The target is a DUF1257 domain-containing protein from Pseudomonas.

Target sequence: MSHIVKGQVTVAYSDAVVFKTALAELGIVLTNERLYRVMVGYTTERYDLVLQHPERPQFRLGFNLEDGRYMPYQEHYGDVGEWTRRVSAELADMYLAQHYAAALRAENYQVEIRRENGHLEVIAEEAVW

Starting binder sequence: QRKRIRVRVDSAGAKDPDLDVAALKPLLAIIRRPDSDGTFRAEAERGDELARLEIEVENRPER

The two are predicted to dock like this:
């Protein structure tokens, strides 16, 4: 039986611009939208931000802004639950990468994020001028 | 010479990304010096949380 549960976070999602940038790298970003409960249907509740799987519109991870941080809400059952757990881990890494990238760009570096040997790296080069 | 910086991302040890960025900023001041390449490490603390950051800096020839 499915429930939407409040997820545990290892990373504080406090920068809204960085957070939305990280979400956009992982899927479709929706605002004020519902989640999907396996075997029940779409929720009556709406969440401030929703990350939707690019090809599976019922695969959704929700977020509400609470005390200055985005807190996750998720289906834990079935394939939806497996995806939400996996994408939550990817989001934590991407948020940190985007946060580093923003800090380096503020220092006038040209920055890209690469996947290297199963992890993300932030690569920054001095601007040419 | 141009500087190239690589930062490995590991969110498993990062609880507050603002603390990680706070550790990164002093390193950026150091690596802007002409003779600074290699591996640099910094730490930042807030309460019981510790951020440790390691960056690799390479001086690249200009094209």
């Amino acid at each position: 039986m499915s429930h939407i549960v409040k997820g545990q976070v290892t990373v504080a999602y406090s920068d809204a611009v960085v957070f939305k940038t990280a979400l956009a790298e992982l899927g479709i970003v929706l605002t004020n939208e519902r989640l999907y409960r396996v075997m029940v249907g779409y929720t009556t509740e709406r969440y401030d931000l929703v990350l939707q799987h690019p090809e599976r519109p019922q695969f959704r991870l929700g977020f509400n802004l609470e005390d200055g941080r985005y807190m996750p809400y998720q289906e834990h059952y079935g394939d939806v639950g497996e995806w939400t757990r996996r994408v939550s881990a990817e989001l934590a890494d991407m948020y940190l990468a985007q946060h580093y990238a923003a800090a380096l760009r503020a220092e006038n570096y040209q920055v890209e994020i690469r996947r290297e040997n199963g992890h993300l790296e932030v690569i920054a080069e001095e601007a040419v001028w | 010479q141009r500087k190239r910086i690589r930062v490995r991302v590991d969110s498993a040890g990062a609880k507050d990304p603002d603390l990680d960025v706070a550790a990164l900023k002093p390193l950026l001041a150091i690596i802007r010096r002409p003779d600074s390449d290699g591996t640099f490490r910094a730490e930042a603390e807030r309460g019981d949380e510790l951020a440790r950051l390691e960056i690799e800096v390479e001086n690249r020839p200009e094209r």

Every structure and binding outcome here is predicted by computer modeling, not measured.

## Candidate 1

Q: What does R2Y/N59L do on the binder's first and third strands?

A: It is predicted to boost binding and becomes the parent sequence. Tyr2 rests against target Glu125, replacing Arg2's salt bridge, while Leu59 grazes target Val128. Binder Gln1 gains a backbone hydrogen bond with Val128, so longer strand pairing may outweigh the lost charge pair.

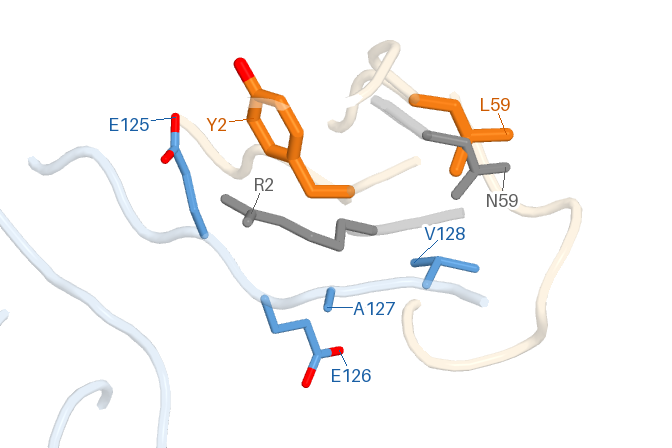
R2Y/N59L near target Glu125 and Val128, with old side chains gray, new ones orange and target residues blue. Throughout, dashed lines are the polar contacts of just the one model drawn; the description keeps to bonds found in a majority of the models.

## Candidate 2

Q: How does K3S/D20T/R32K/R63Y fare?

A: The predicted effect is negative. On the binder's helix, Lys32 keeps a salt bridge to target Glu107 but lacks arginine's links to Tyr109 and Glu126, and Thr20 loses the hydrogen bond to target Tyr100. This thinner polar network may be the cost. Ser3 preserves strand pairing, and Tyr63 finds no steady partner.

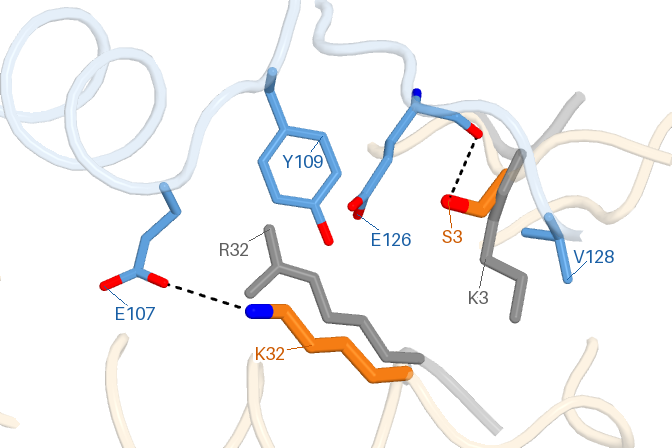
K3S/R32K with target Glu107, Tyr109, Glu126 and Val128.

## Candidate 3

Q: What about K15A/P17V/D20W, where the binder's loop enters its helix?

A: These mutations are predicted to boost binding and are carried forward. Trp20 gives up aspartate's hydrogen bond but lies against both Leu96 and Tyr100 of the target, a hydrophobic surface that plausibly suits a broad ring. Val17 stays against target Tyr95, Leu96 and His99, and Ala15 retains the backbone bond to target Ala12.

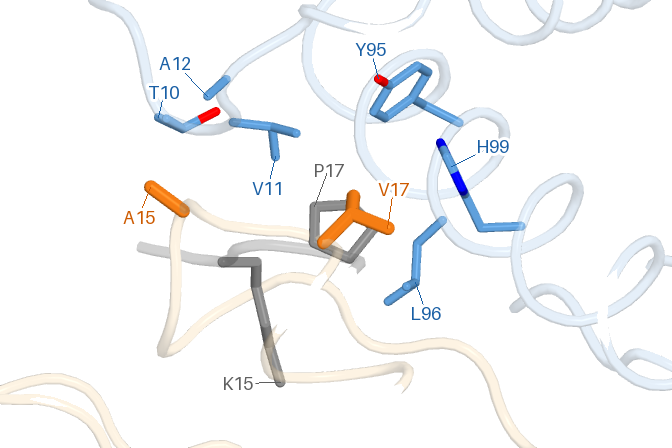
K15A/P17V with target Val11, Ala12, Tyr95, Leu96 and His99.

## Candidate 4

Q: What follows from S11P/W20F in the same region?

A: The pair is predicted to diminish binding. Pro11 has neither a hydroxyl nor a backbone NH, and Ser11's hydrogen bonds to target Asp93 disappear. Phe20 still meets target Leu96 and Tyr100, though with a smaller ring. Either change could be responsible.

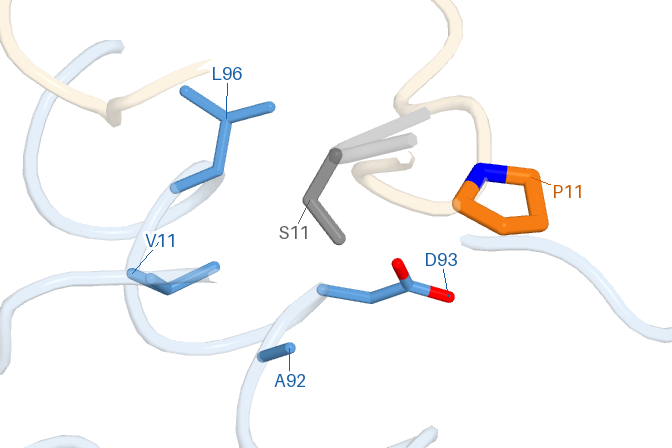
S11P beside target Ala92, Asp93 and Leu96.

## Candidate 5

Q: How does the binder's first strand respond to Y2F/K3Q/I5Y?

A: The predicted effect is strongly negative. Tyr5 adds a hydrogen bond to target Tyr109, but Gln3 loses backbone pairing with target Glu126, and Phe2 lacks the contact with target Val128. A bulky ring at position 5 may unsettle the end of the strand.

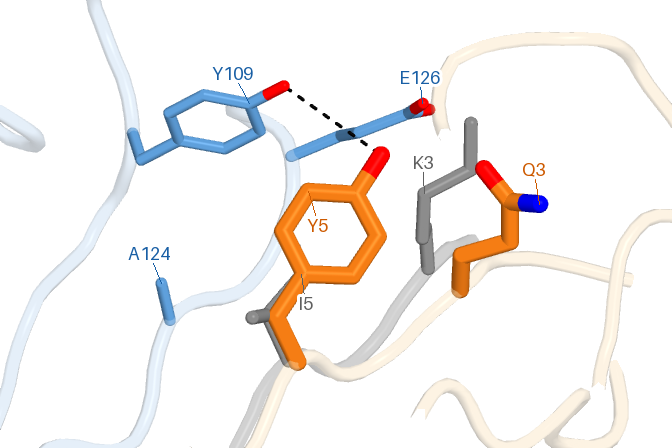
K3Q/I5Y with target Tyr109, Ala124 and Glu126.

## Candidate 6

Q: What happens with A15G/L28F, in the loop and helix?

A: It is predicted to diminish binding sharply. Gly15 keeps its backbone bond to target Ala12, and Phe28 reaches target Leu104 as well as Glu107. However, binder Tyr2 and Ile5 lose side-chain contact with target Glu125 and Ala124, respectively. The larger ring may displace the strand, or glycine may loosen the loop.

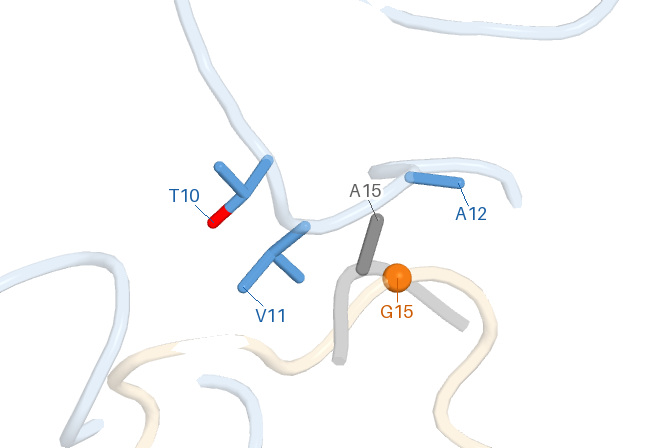
A15G beside target Thr10, Val11 and Ala12.

## Candidate 7

Q: What does Y2F/I5K/V7N/L53A do to the binder's strands?

A: Its predicted effect is strongly negative, and the model cannot place the binder reliably. In the parent sequence, Ile5 lies against target Tyr109, while Val7 and Leu53 meet target Tyr100. Charged, polar or smaller replacements probably remove that hydrophobic support.

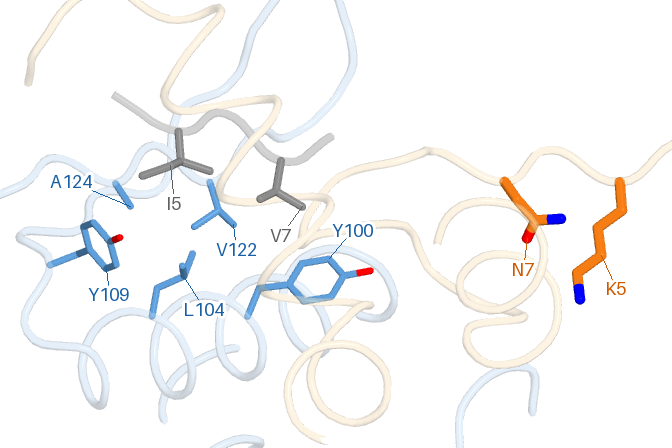
I5K/V7N laid onto the parent's pose, near target Tyr100, Tyr109, Val122 and Ala124.

## Candidate 8

Q: What comes of D10P/S11P/A12G/P26R, mostly in the loop after the first strand?

A: The set is predicted to boost binding and gives the new parent sequence. Pro10 removes a negative charge beside target Asp93 and settles against target Leu96 and Tyr100. Pro11 again forfeits serine's hydrogen bonds, but this time Gly12's backbone bonds to Asp93, which may compensate. Arg26, in the helix, has no lasting target contact.

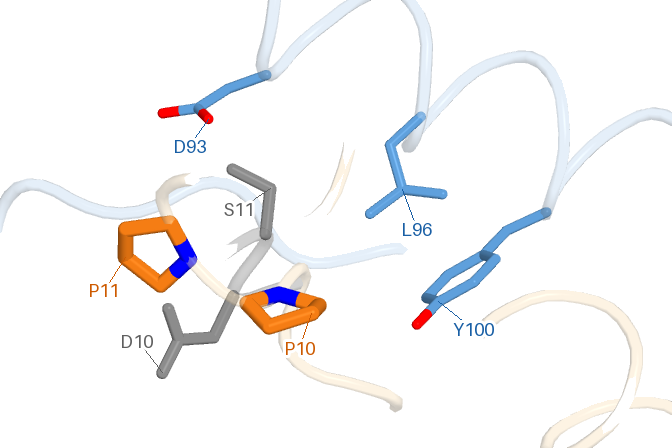
D10P/S11P near target Asp93, Leu96 and Tyr100, with the old binder laid onto the new pose.

## Candidate 9

Q: How does R6S/A14L/V21A/R32V compare with this parent sequence?

A: It is predicted to diminish binding greatly. Ser6 and Val32 give up salt bridges to target Glu121 and Glu107, Ala21 no longer reaches target His99, and Leu14 only brushes target Thr10 and Val11. Losing positive partners for those acidic residues is a likely contributor.

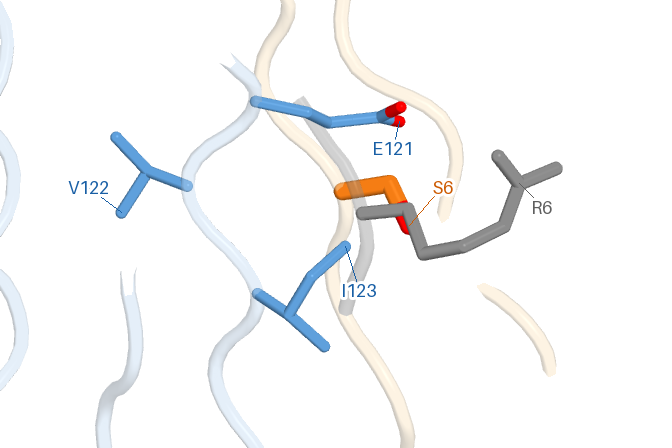
R6S opposite target Glu121, Val122 and Ile123.

## Candidate 10

Q: Where does R8Q/A15Y/L24F/L53E lead?

A: The predicted effect is negative, by a wide margin. Phe24 spreads onto target Ala103 and Leu104, but Gln8 leaves target His119, and Tyr15 hardly engages. Glu53 hydrogen-bonds to target Tyr100, yet burying a charge where leucine sat may cost more than that bond returns.

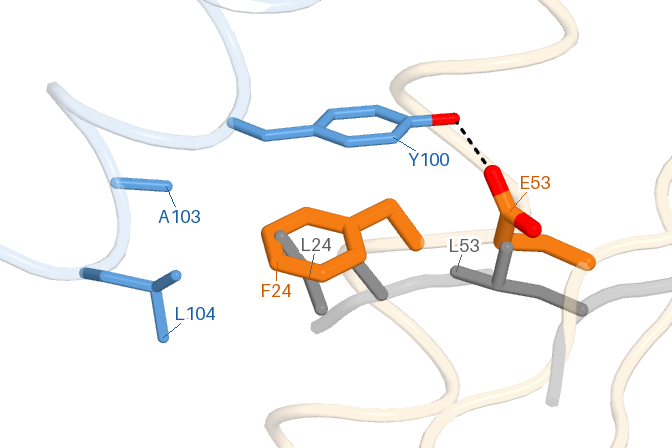
L24F/L53E with target Tyr100, Ala103 and Leu104.

## Candidate 11

Q: What is the effect of I5T/P11D/R63F?

A: It is predicted to diminish binding. Thr5 keeps backbone pairing with target Ala124 but loses isoleucine's contact with target Tyr109. Asp11 puts a negative charge near target Asp93, where repulsion is likely. Phe63, at the binder's tail, makes no steady contact.

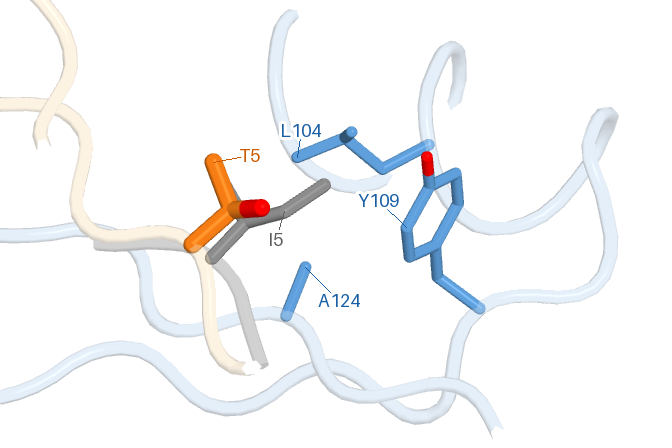
I5T near target Leu104, Tyr109 and Ala124.

## Candidate 12

Q: How does R4P/V7T play out in the first strand?

A: A large negative effect is predicted. Pro4 loses arginine's salt bridge to target Glu125, and neighboring binder Lys3 unpairs from target Glu126, consistent with proline distorting a strand. Thr7 keeps valine's contacts with target Tyr100 and Val122, though its hydroxyl may suit them less.

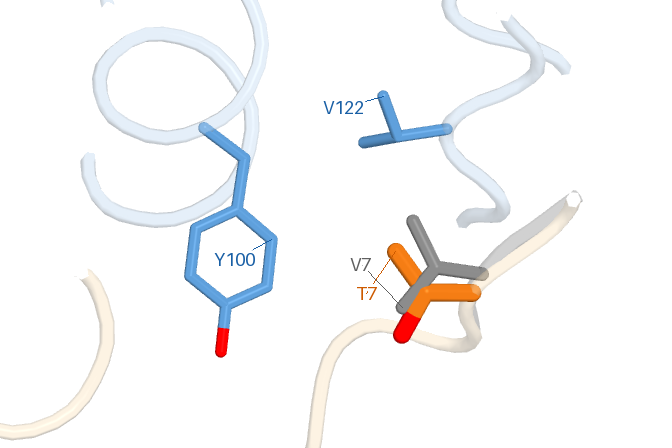
V7T with target Tyr100 and Val122.

## Candidate 13

Q: What about R8N/P10S/V21F/L24M, spanning strand, loop and helix?

A: Together they are predicted to diminish binding substantially. Asn8 loses target His119, Ser10 leaves target Leu96 and Tyr100, and Phe21 merely skims target His99 and Ala103. Met24 adds contact with target Leu104, apparently too little to make up the difference.

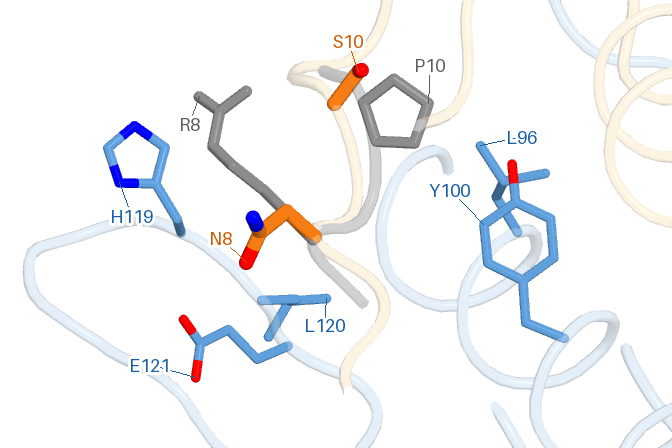
R8N/P10S near target Leu96, Tyr100 and His119.

## Candidate 14

Q: What does P10M/K25L bring?

A: The predicted effect is about neutral, and the parent sequence stays. Met10 sits more loosely than proline, just reaching target Asp93 and Leu96, while Leu25, like lysine, only grazes target Ala103. Binder Gly12 loses its bond to Asp93 as Val9 gains contact there. The contacts do not explain why the losses cost so little.

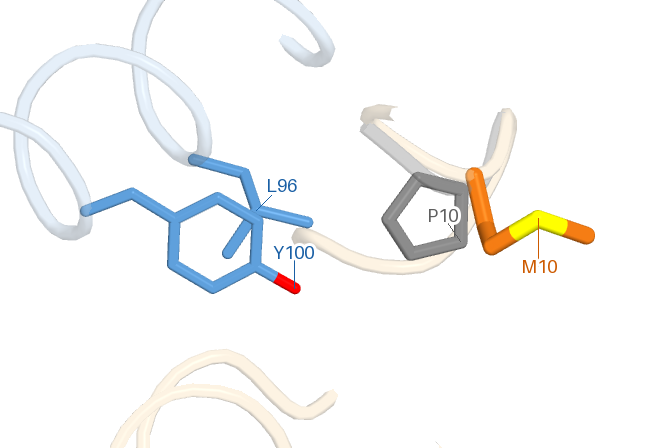
P10M beside target Leu96 and Tyr100.

## Candidate 15

Q: How does the binder fare with Y2L/K3S/V7A/L24M?

A: The predicted effect is strongly negative. Ala7 keeps its backbone bond but loses side-chain contact with target Tyr100 and Val122, possibly leaving a cavity. Met24 also leaves Tyr100, shifting toward target Leu104. Leu2 moves to target Glu126, and Ser3's new hydrogen bonds to target Tyr109 and Glu126 do not rescue the set.

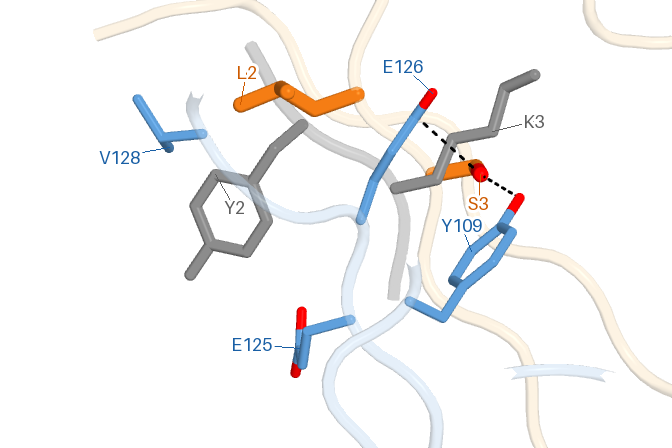
Y2L/K3S with target Tyr109, Glu125, Glu126 and Val128.

## Candidate 16

Q: What results from K3R/P11S/W20Y/E62A?

A: It is predicted to diminish binding. Arg3 gains a salt bridge to target Glu126, but Ser11 does not recover its earlier bonds to target Asp93, and Ala62 stays off the interface. Tyr20 offers a smaller ring than tryptophan and binder Pro10 loses target Tyr100, so poorer hydrophobic coverage may matter.

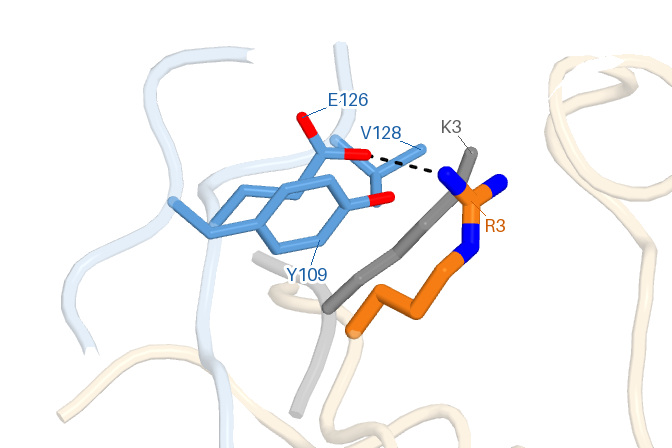
K3R near target Tyr109, Glu126 and Val128.

## Candidate 17

Q: What happens with A15E/R32L/L53M?

A: The combination is predicted to diminish binding sharply. Glu15 gains a hydrogen bond to target Thr10, and Met53 still meets target Tyr100. The clearest loss is Arg32's salt bridge to target Glu107, which leucine cannot form, though this alone may not explain so large a drop.

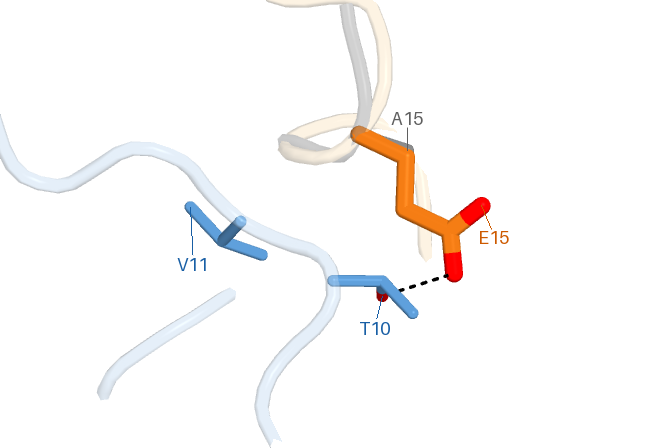
A15E beside target Thr10 and Val11.

## The resulting design

Q: Which design leads overall?

A: Candidate 8 does, with predicted binding far better than the starting binder's. It combines R2Y/N59L, K15A/P17V/D20W and D10P/S11P/A12G/P26R, and its interface is modeled with confidence.

Final sequence: QYKRIRVRVPPGGAADVDLWVAALKRLLAIIRRPDSDGTFRAEAERGDELARLEIEVELRPER

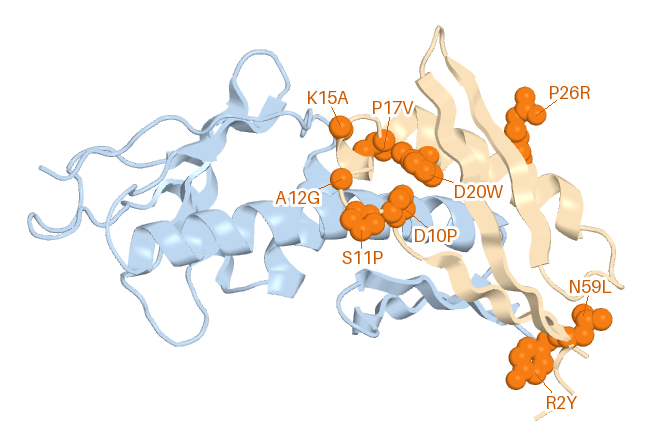
The final complex, with the target pale blue, the binder pale orange and side chains that differ from the start as orange spheres.

## What the target wants

Q: What do the predictions favor in a binder?

A: They favor a first strand whose positions 3, 5, 7 and 9 pair with the backbone of target Glu126, Ala124, Val122 and Leu120. Branched hydrophobic side chains suit it, with Ile5 against target Tyr109 and Val7 and Val9 against target Tyr100. Because every candidate combines mutations, preferences at single positions are inferences.

On the target helix, the predictions favor nonpolar cover. Binder Pro10, Val17 and the large ring of Trp20 gather around target Leu96, leucines at binder positions 24 and 53 meet target Tyr100, and binder Leu28 meets target Leu104. Around this patch, binder arginines at 4, 6 and 32 pair with target Glu125, Glu121 and Glu107, while Arg8 lies along target His119.

The predictions argue against proline within the first strand, polar or undersized residues at 5 and 7, extra aromatic bulk at 5, 24 or 28, acidic loop residues near target Asp93, and replacing Arg32. A new hydrogen bond seldom appears to repay lost strand pairing or hydrophobic contact.